Student: The target is an EthD domain-containing protein from Skermanella.

Its sequence is: MFTLALLLYRKPGTSTQEYQTYWHDVHGPIAAKIPGLKGYVQLHGQPDAEGNLPVDGIAQLTFDSEDAMKAGFGSPEGKAALDDVANFADTSRLVSVPVNPRTIV

The starting nanobody is: EVQLVESGGGLVQPGRSLTLSCAASGFTFSDNYAGWYRQAPGKQRELVAAIFLDDTSYADSVKGRFTISRDNAKNSIYLQMNSLRPEDTALYYCAALVFRNGVMRFYWGQGTQVTVSS

Folding the sequences together gives this model.
Amino acid sequence: MFTLALLLYRKPGTSTQEYQTYWHDVHGPIAAKIPGLKGYVQLHGQPDAEGNLPVDGIAQLTFDSEDAMKAGFGSPEGKAALDDVANFADTSRLVSVPVNPRTIV
Amino acid sequence: EVQLVESGGGLVQPGRSLTLSCAASGFTFSDNYAGWYRQAPGKQRELVAAIFLDDTSYADSVKGRFTISRDNAKNSIYLQMNSLRPEDTALYYCAALVFRNGVMRFYWGQGTQVTVSS
Repeated sequence: MFTLALLLYRKPGTSTQEYQTYWHDVHGPIAAKIPGLKGYVQLHGQPDAEGNLPVDGIAQLTFDSEDAMKAGFGSPEGKAALDDVANFADTSRLVSVPVNPRTIV
Repeated sequence: EVQLVESGGGLVQPGRSLTLSCAASGFTFSDNYAGWYRQAPGKQRELVAAIFLDDTSYADSVKGRFTISRDNAKNSIYLQMNSLRPEDTALYYCAALVFRNGVMRFYWGQGTQVTVSS
């Protein structure tokens, strides 16, 4: 299994609600079509009373392998998902890391 | 070290053409999602055109006027901009999403200015 955690930040000048709604309702179905995607979890940040967050969200994507991940993103569906990121997230701040999820409870 | 270097910006009159170039080192455009983005003053950065493998895509506002291409031998991407309008005035960035040592991130050039005015 190969899991990525993507750190996401909303586009400057957009509200948290605009960002969260687009990510879930528009981007989510687009990204769900990536071939070989075995898990997709969206972790939506909950801002403080002033609307601040250190990270606006985290996407967790799971594939069978690193090669499966590369093939999924290299597909037309994968490219469509990558193109769509610019519609709701600040691509200048986007970064991912490979992770090993460990469930304690 | 990943580097992206844009060139080809300038001041042009409406209706004219420009070609932007972006040369990369530390990765290859043939293997990575890459594209052109722009940011006008007071506006958010937006995707203009992207290329990944042999698939291309364009913002609706530039379809039919702009063309992205890749030259693998020179490890470069280009943006041919035809029929330029004042609304195309922006700082244009080359960017690539590079997967390296298990980490995926966007790398950005410093940008090249395009100004369209009469």

All structures here are computed, so every effect on binding is a prediction rather than a measurement.

The first mutant changes R to G at position 105, in the binder's CDR3, where the arginine rests against target V95. What happens?

Tutor: The calculation strongly disfavors it, and the mutant cannot be placed reliably on the target. Glycine removes the side chain and makes the backbone more flexible, either of which could unsettle the loop. The starting nanobody remains the working design.

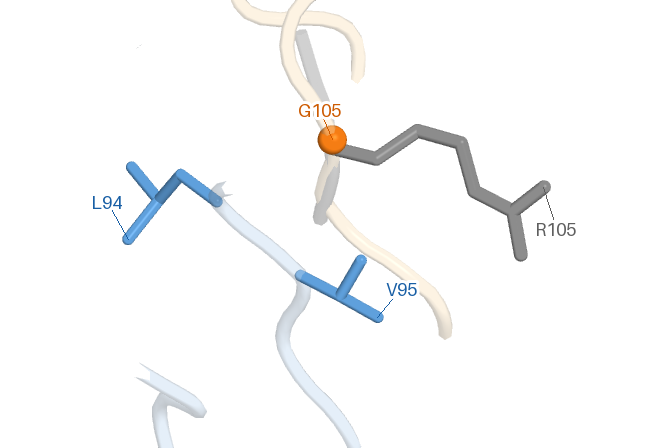
R to G at position 105 near target L94 and V95, with the old side chain in gray, the new residue in orange and target residues in blue. The close-ups each come from a single predicted structure, whose polar contacts are dashed; the text goes by what most predictions agree on, which may be fewer bonds.

Student: Next door, binder F106 lies against target T91 and L94. What about F to L at position 106?

Tutor: That is predicted to diminish binding sharply, so F106 stays. No dependable model of the complex emerges. Leucine is still hydrophobic, which suggests that this patch needs the reach or flat face of the ring.

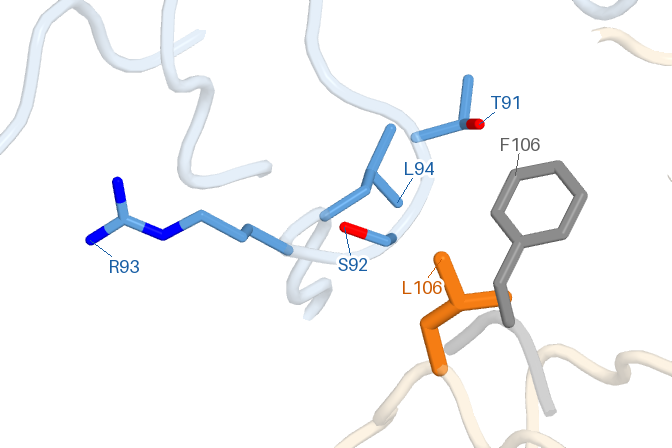
F to L at position 106, with target T91, S92, R93 and L94.

Student: Binder M104 touches target F73, and its backbone hydrogen bonds to that of target S96. How does M to I at position 104 fare?

Tutor: It is heavily disfavored by the calculation and is dropped. Its position on the target is uncertain. Isoleucine carries more bulk near the backbone than methionine does, and that shape may fit poorly where the two chains pair.

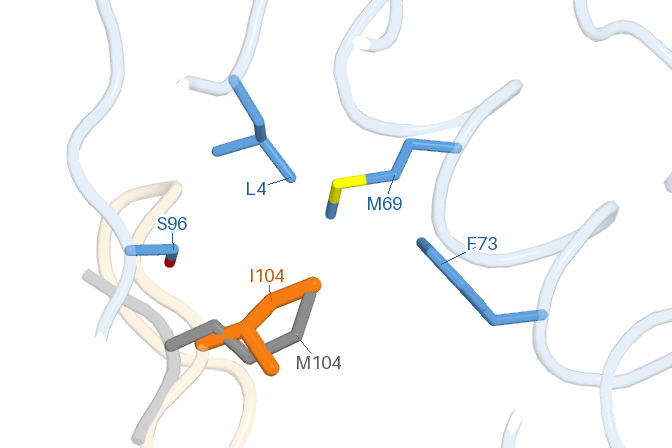
M to I at position 104, with target L4, M69, F73 and S96.

Student: In CDR2, F52 sits among target F73, G74, K79 and L82. What does F to W at position 52 do?

Tutor: Predicted binding diminishes greatly, and the working design keeps F52. Tryptophan still meets target F73, G74 and K79, and adds hydrogen bonds to the backbone of F73 and G74, but it loses L82. The larger ring probably sits differently, giving up a hydrophobic contact that the new bonds do not repay.

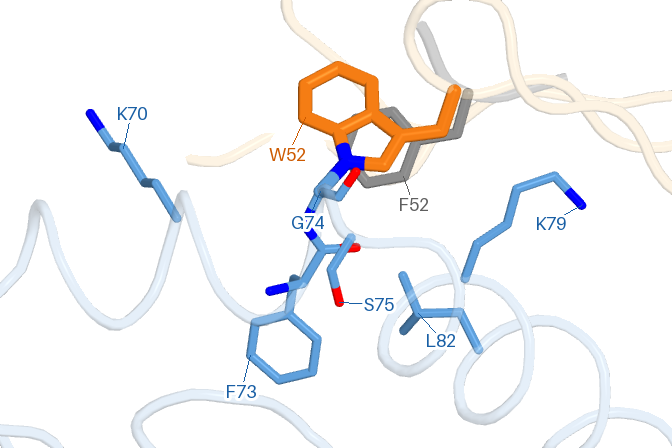
F to W at position 52, with target F73, G74, K79 and L82.

Student: T56, also in CDR2, only grazes target K79. What comes of T to D at position 56?

Tutor: Predicted binding is essentially unchanged, so the change is not kept. Aspartate remains at the fringe of K79, while binder R105 loses its contact with target V95. The opposite charges may be too distant or too exposed to water to help.

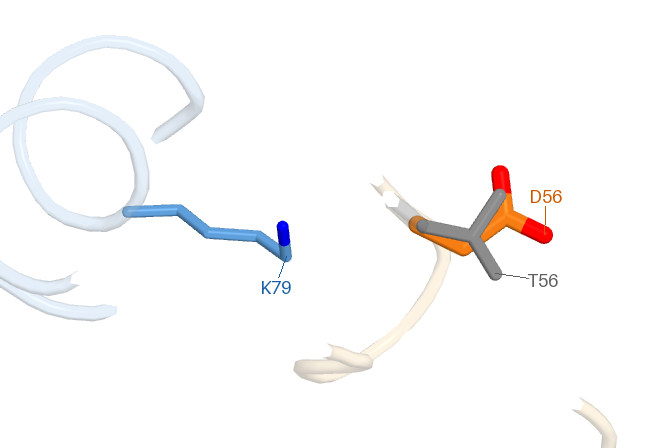
T to D at position 56, with target K79.

Student: L97 in CDR3 leans on target L82. How about L to Y at position 97?

Tutor: The calculation disfavors it, and L97 stays. Tyrosine touches target L82 and L94 and hydrogen bonds to the L82 backbone. Binder D55 also gains a salt bridge to target K79 and contact with P76. However, binder F99, M104 and W108 lose touch with target E66, F73 and T91, respectively. Making room for the ring seems to shift the wider interface.

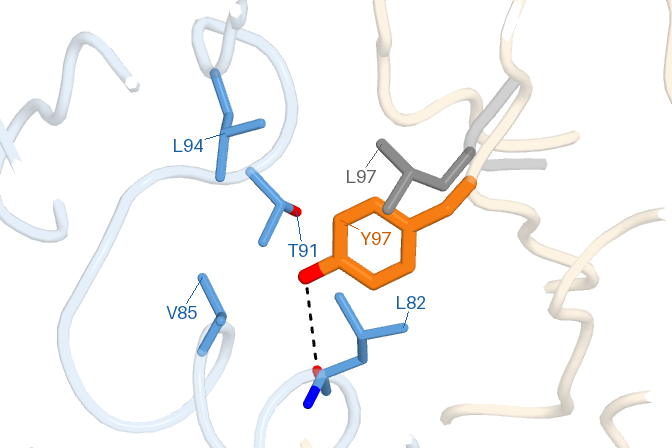
L to Y at position 97, with target L82, V85, T91 and L94.

Student: F99 in CDR3 contacts target E66, M69 and K70. What follows from F to Y at position 99?

Tutor: This change is predicted to boost binding, and the mutant becomes the working design. The ring keeps those neighbors and gains a hydrogen bond to E66. The likely benefit is that a hydroxyl finds a polar partner without disturbing the existing fit.

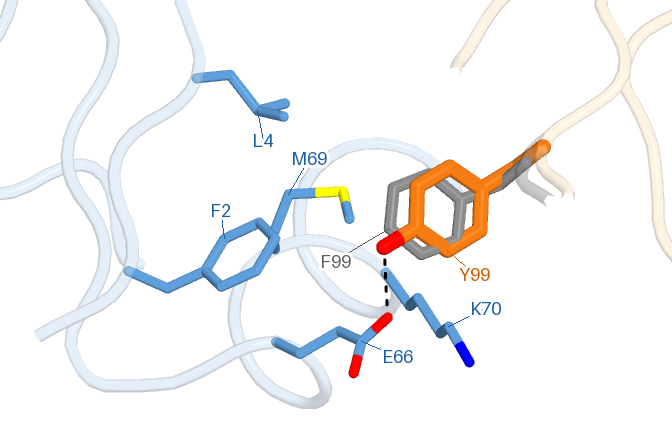
F to Y at position 99, with target E66, M69 and K70.

Student: Back in CDR2, D55 lies against target K79. And D to S at position 55?

Tutor: Serine is disfavored by the calculation, so D55 is retained. The contact with K79 persists, but the negative charge is gone. Attraction to the lysine may matter even without a steady salt bridge.

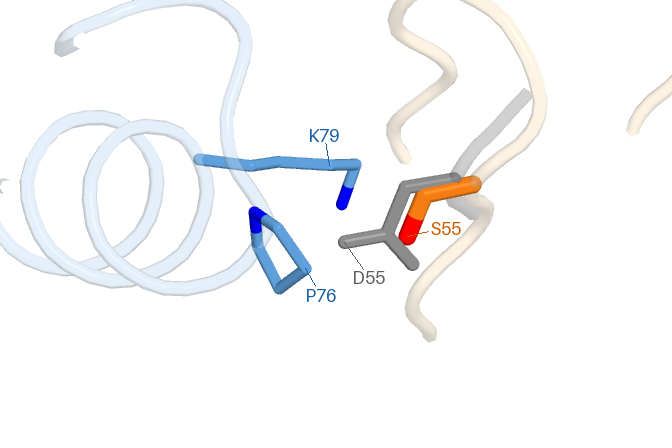
D to S at position 55, with target P76 and K79.

Student: What about T to W at position 56, where the binder's threonine just brushes target K79?

Tutor: The calculation has no real preference, and T56 stays. Even this large ring makes only glancing contact with K79, which suggests that the side chain points mostly toward solvent.

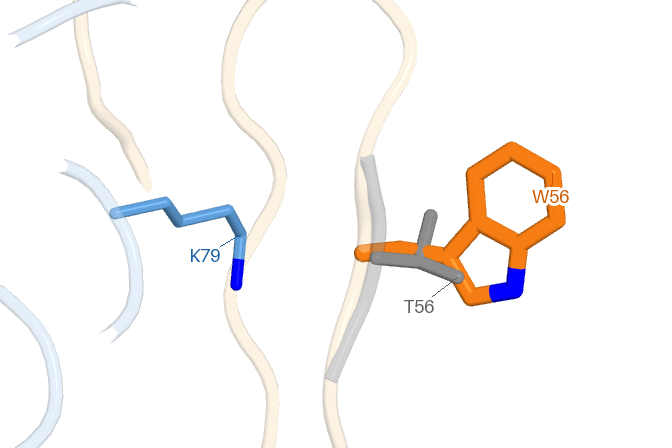
T to W at position 56, with target K79.

Student: Binder M104 offers a side chain to target F73 and backbone hydrogen bonding to target S96. What happens with M to T at position 104?

Tutor: It is favored by the calculation, and T104 joins Y99 in the working design. Threonine keeps the backbone pairing with S96 but no longer reaches F73, and binder V103 now meets target V97. Meanwhile, binder L97 leaves target L82, and binder Y99 loses its contact and hydrogen bond with target E66.

Threonine is small and suits an extended backbone, so it may let CDR3 settle along the target's strand. Branching near the backbone cannot be the whole reason, since isoleucine shares that feature.

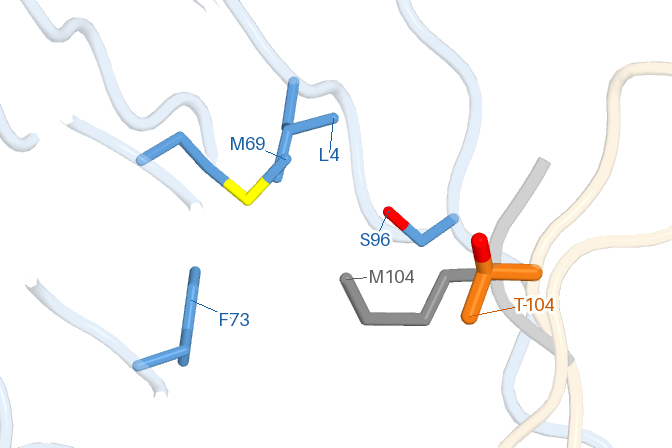
M to T at position 104, with target L4, M69, F73 and S96.

Student: How does D to T at position 55 compare, given the binder aspartate's contact with target K79?

Tutor: It is predicted to diminish binding and is set aside. Like serine, threonine still touches K79. Both neutral replacements fall short, which strengthens the inference that the charge is useful.

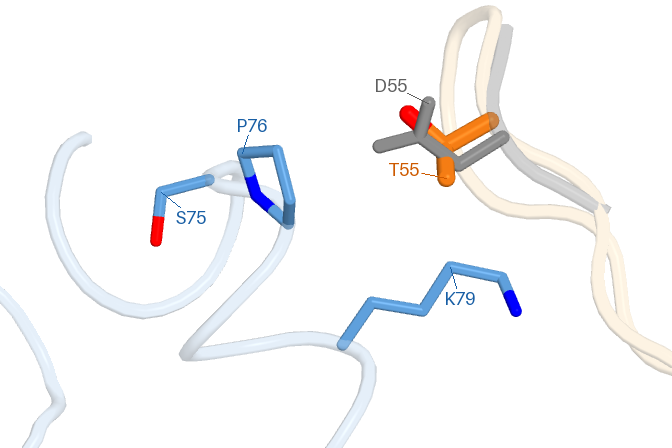
D to T at position 55, with target S75, P76 and K79.

Student: Binder T56 sits at the edge of target K79. What does T to I at position 56 bring?

Tutor: Predicted binding stays about level, and the working design is unchanged. Isoleucine hardly reaches K79 either. A hydrogen bond appears between the backbone of binder A50 and that lysine, with no evident benefit. Position 56 seems to tolerate very different chemistries.

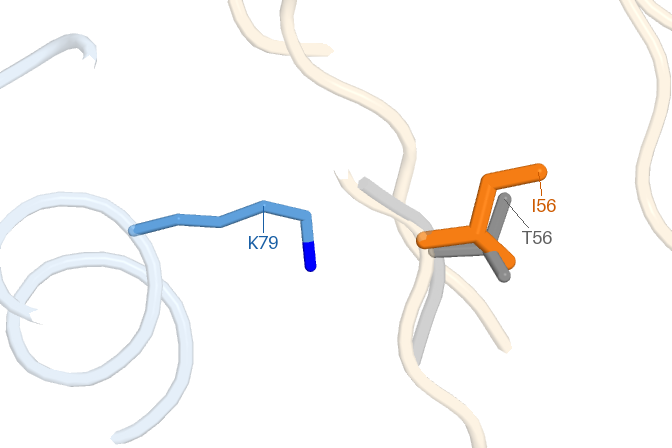
T to I at position 56, with target K79.

Student: G102 in CDR3 makes faint contact with target S96, V97 and P98. What about G to R at position 102?

Tutor: The calculation disfavors it by a wide margin, so G102 stays. Arginine rests on target P98, binder L97 regains target L82, and binder Y99 hydrogen bonds to target E66 and touches M69. Those gains do not explain the result. Perhaps the loop needs glycine's small size or its unusual backbone angles.

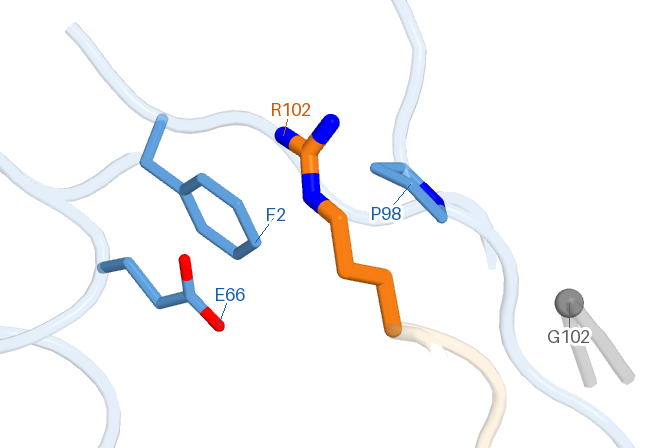
G to R at position 102, with the old binder laid onto the new pose near target F2, E66 and P98.

Student: In CDR1, Y33 lies against target K79, L82 and D83 and hydrogen bonds to D83. What is the effect of Y to F at position 33?

Tutor: Binding is predicted to diminish steeply, and Y33 is kept. There is no trustworthy arrangement of the complex to inspect. Because only the hydroxyl is removed, its bond to target D83 is probably an important anchor.

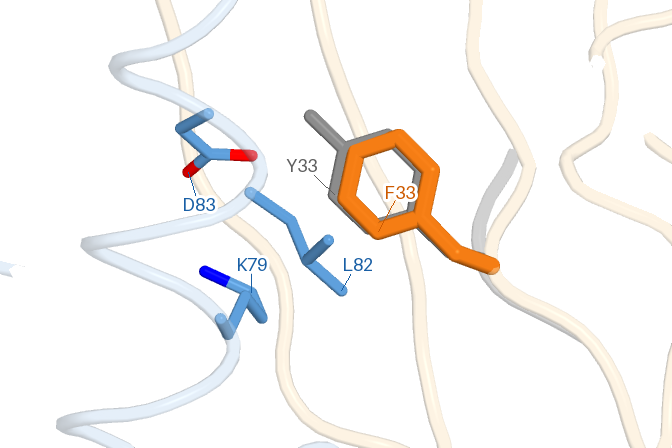
Y to F at position 33, with target K79, L82 and D83.

Student: Binder T104 pairs with target S96, backbone to backbone. Suppose the change is T to F at position 104?

Tutor: That mutant is disfavored by the calculation and is not carried forward. It keeps the pairing and contacts target L4, M69, F73 and S96, while binder Y99 recovers target E66, M69 and K70. Yet binder V103 loses target V97. The ring may gain its contacts at the expense of the loop's fit along the strand.

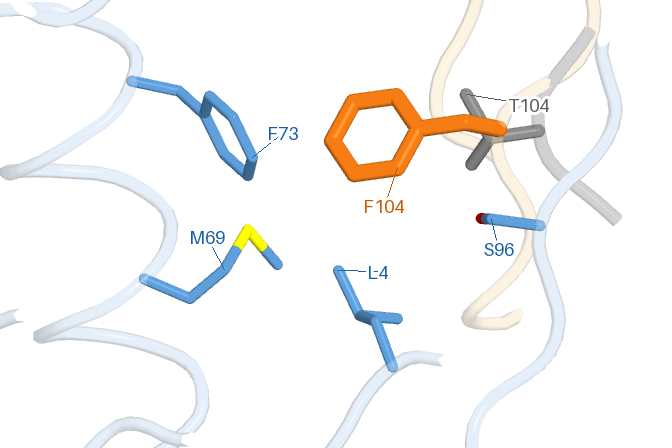
T to F at position 104, with target L4, M69, F73 and S96.

Student: From the same threonine, backbone-bonded to target S96, what does T to L at position 104 give?

Tutor: Leucine is predicted to diminish binding severely, so T104 remains. Backbone bonding to S96 survives and binder L97 regains target L82. But binder V103 parts from target V97, and binder R45 loses its backbone hydrogen bond to target K11. Extra bulk here may shift the nanobody enough to affect its framework contacts.

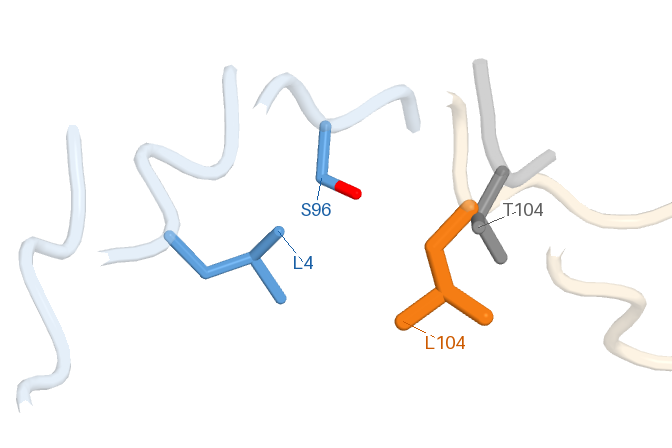
T to L at position 104, with target L4 and S96.

Student: And T to Q at position 104, at that same backbone link to target S96?

Tutor: The calculation disfavors glutamine, and the working design holds. The link persists with no other contact gained or lost, so the contacts offer no explanation. Polarity alone seems insufficient, and threonine's compactness may be what counts.

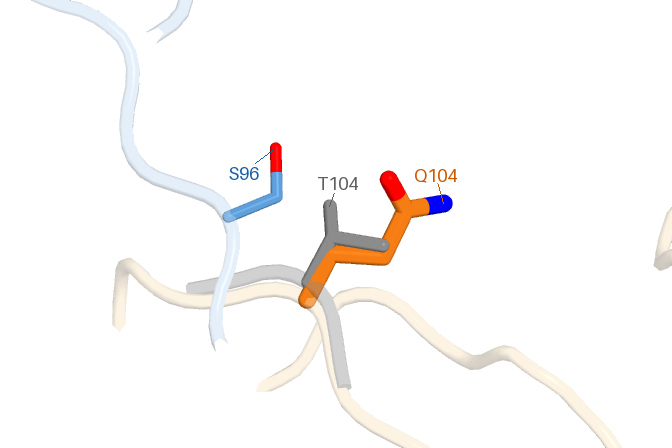
T to Q at position 104, with target S96.

Student: T28 in CDR1 has no lasting contact with the target. What happens with T to S at position 28?

Tutor: The predicted effect is neutral, and T28 stays. Serine does not engage the target either, as seems reasonable for a mild change away from the interface.

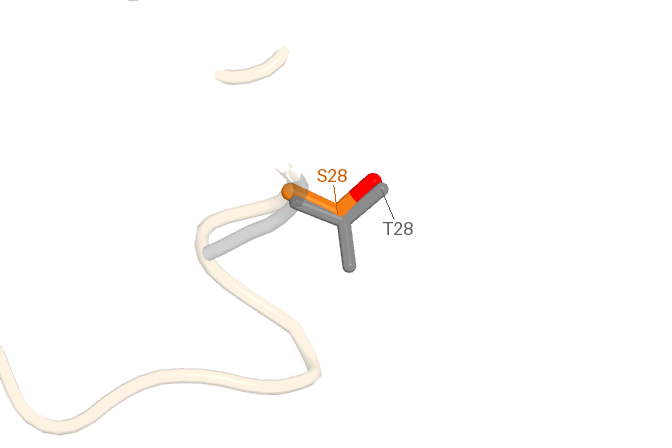
T to S at position 28, with no target residue close enough to be drawn.

Student: Which design comes out best overall?

Tutor: The one carrying F to Y at position 99 and M to T at position 104. The calculation strongly favors it over the start, and its interface is modeled with confidence.

Its sequence is: EVQLVESGGGLVQPGRSLTLSCAASGFTFSDNYAGWYRQAPGKQRELVAAIFLDDTSYADSVKGRFTISRDNAKNSIYLQMNSLRPEDTALYYCAALVYRNGVTRFYWGQGTQVTVSS

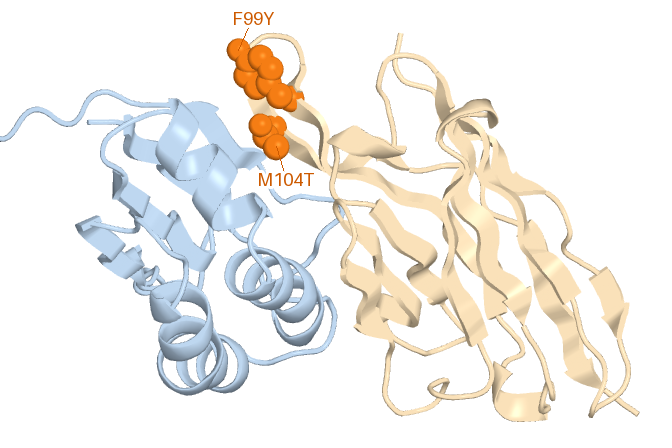
The whole final complex, with the target in pale blue, the binder in pale orange and the side chains that differ from the start as orange spheres.

Student: So what does this target want from a binder?

Tutor: Around target F73, K79, L82 and D83, the predictions favor well-fitted rings with polar support. On the binder, that means tyrosine with its hydroxyl at 33, phenylalanine rather than tryptophan at 52, and negatively charged aspartate at 55. Binder S57 adds hydrogen bonds to K79 and D83. Framework Q44, R45, L47 and W108 also meet the target, though no mutant tests them or S57.

Along the target strand from V95 to P98, they favor compact threonine at binder position 104, backbone-paired with target S96, and binder V103 against target V97. They also favor keeping glycine at 102, arginine over glycine at 105, and phenylalanine at 106 beside target T91. Tyrosine at 99 is favored when introduced, but its bond to target E66 is absent from the final model, so its continuing value is uncertain.

The changes at binder positions 28 and 56 make little difference. The predictions argue against adding bulk at 52, 97, 102 or 104, where mutants can gain contacts and still be disfavored, and against stripping away the hydroxyl at 33, the charge at 55 or the ring at 106.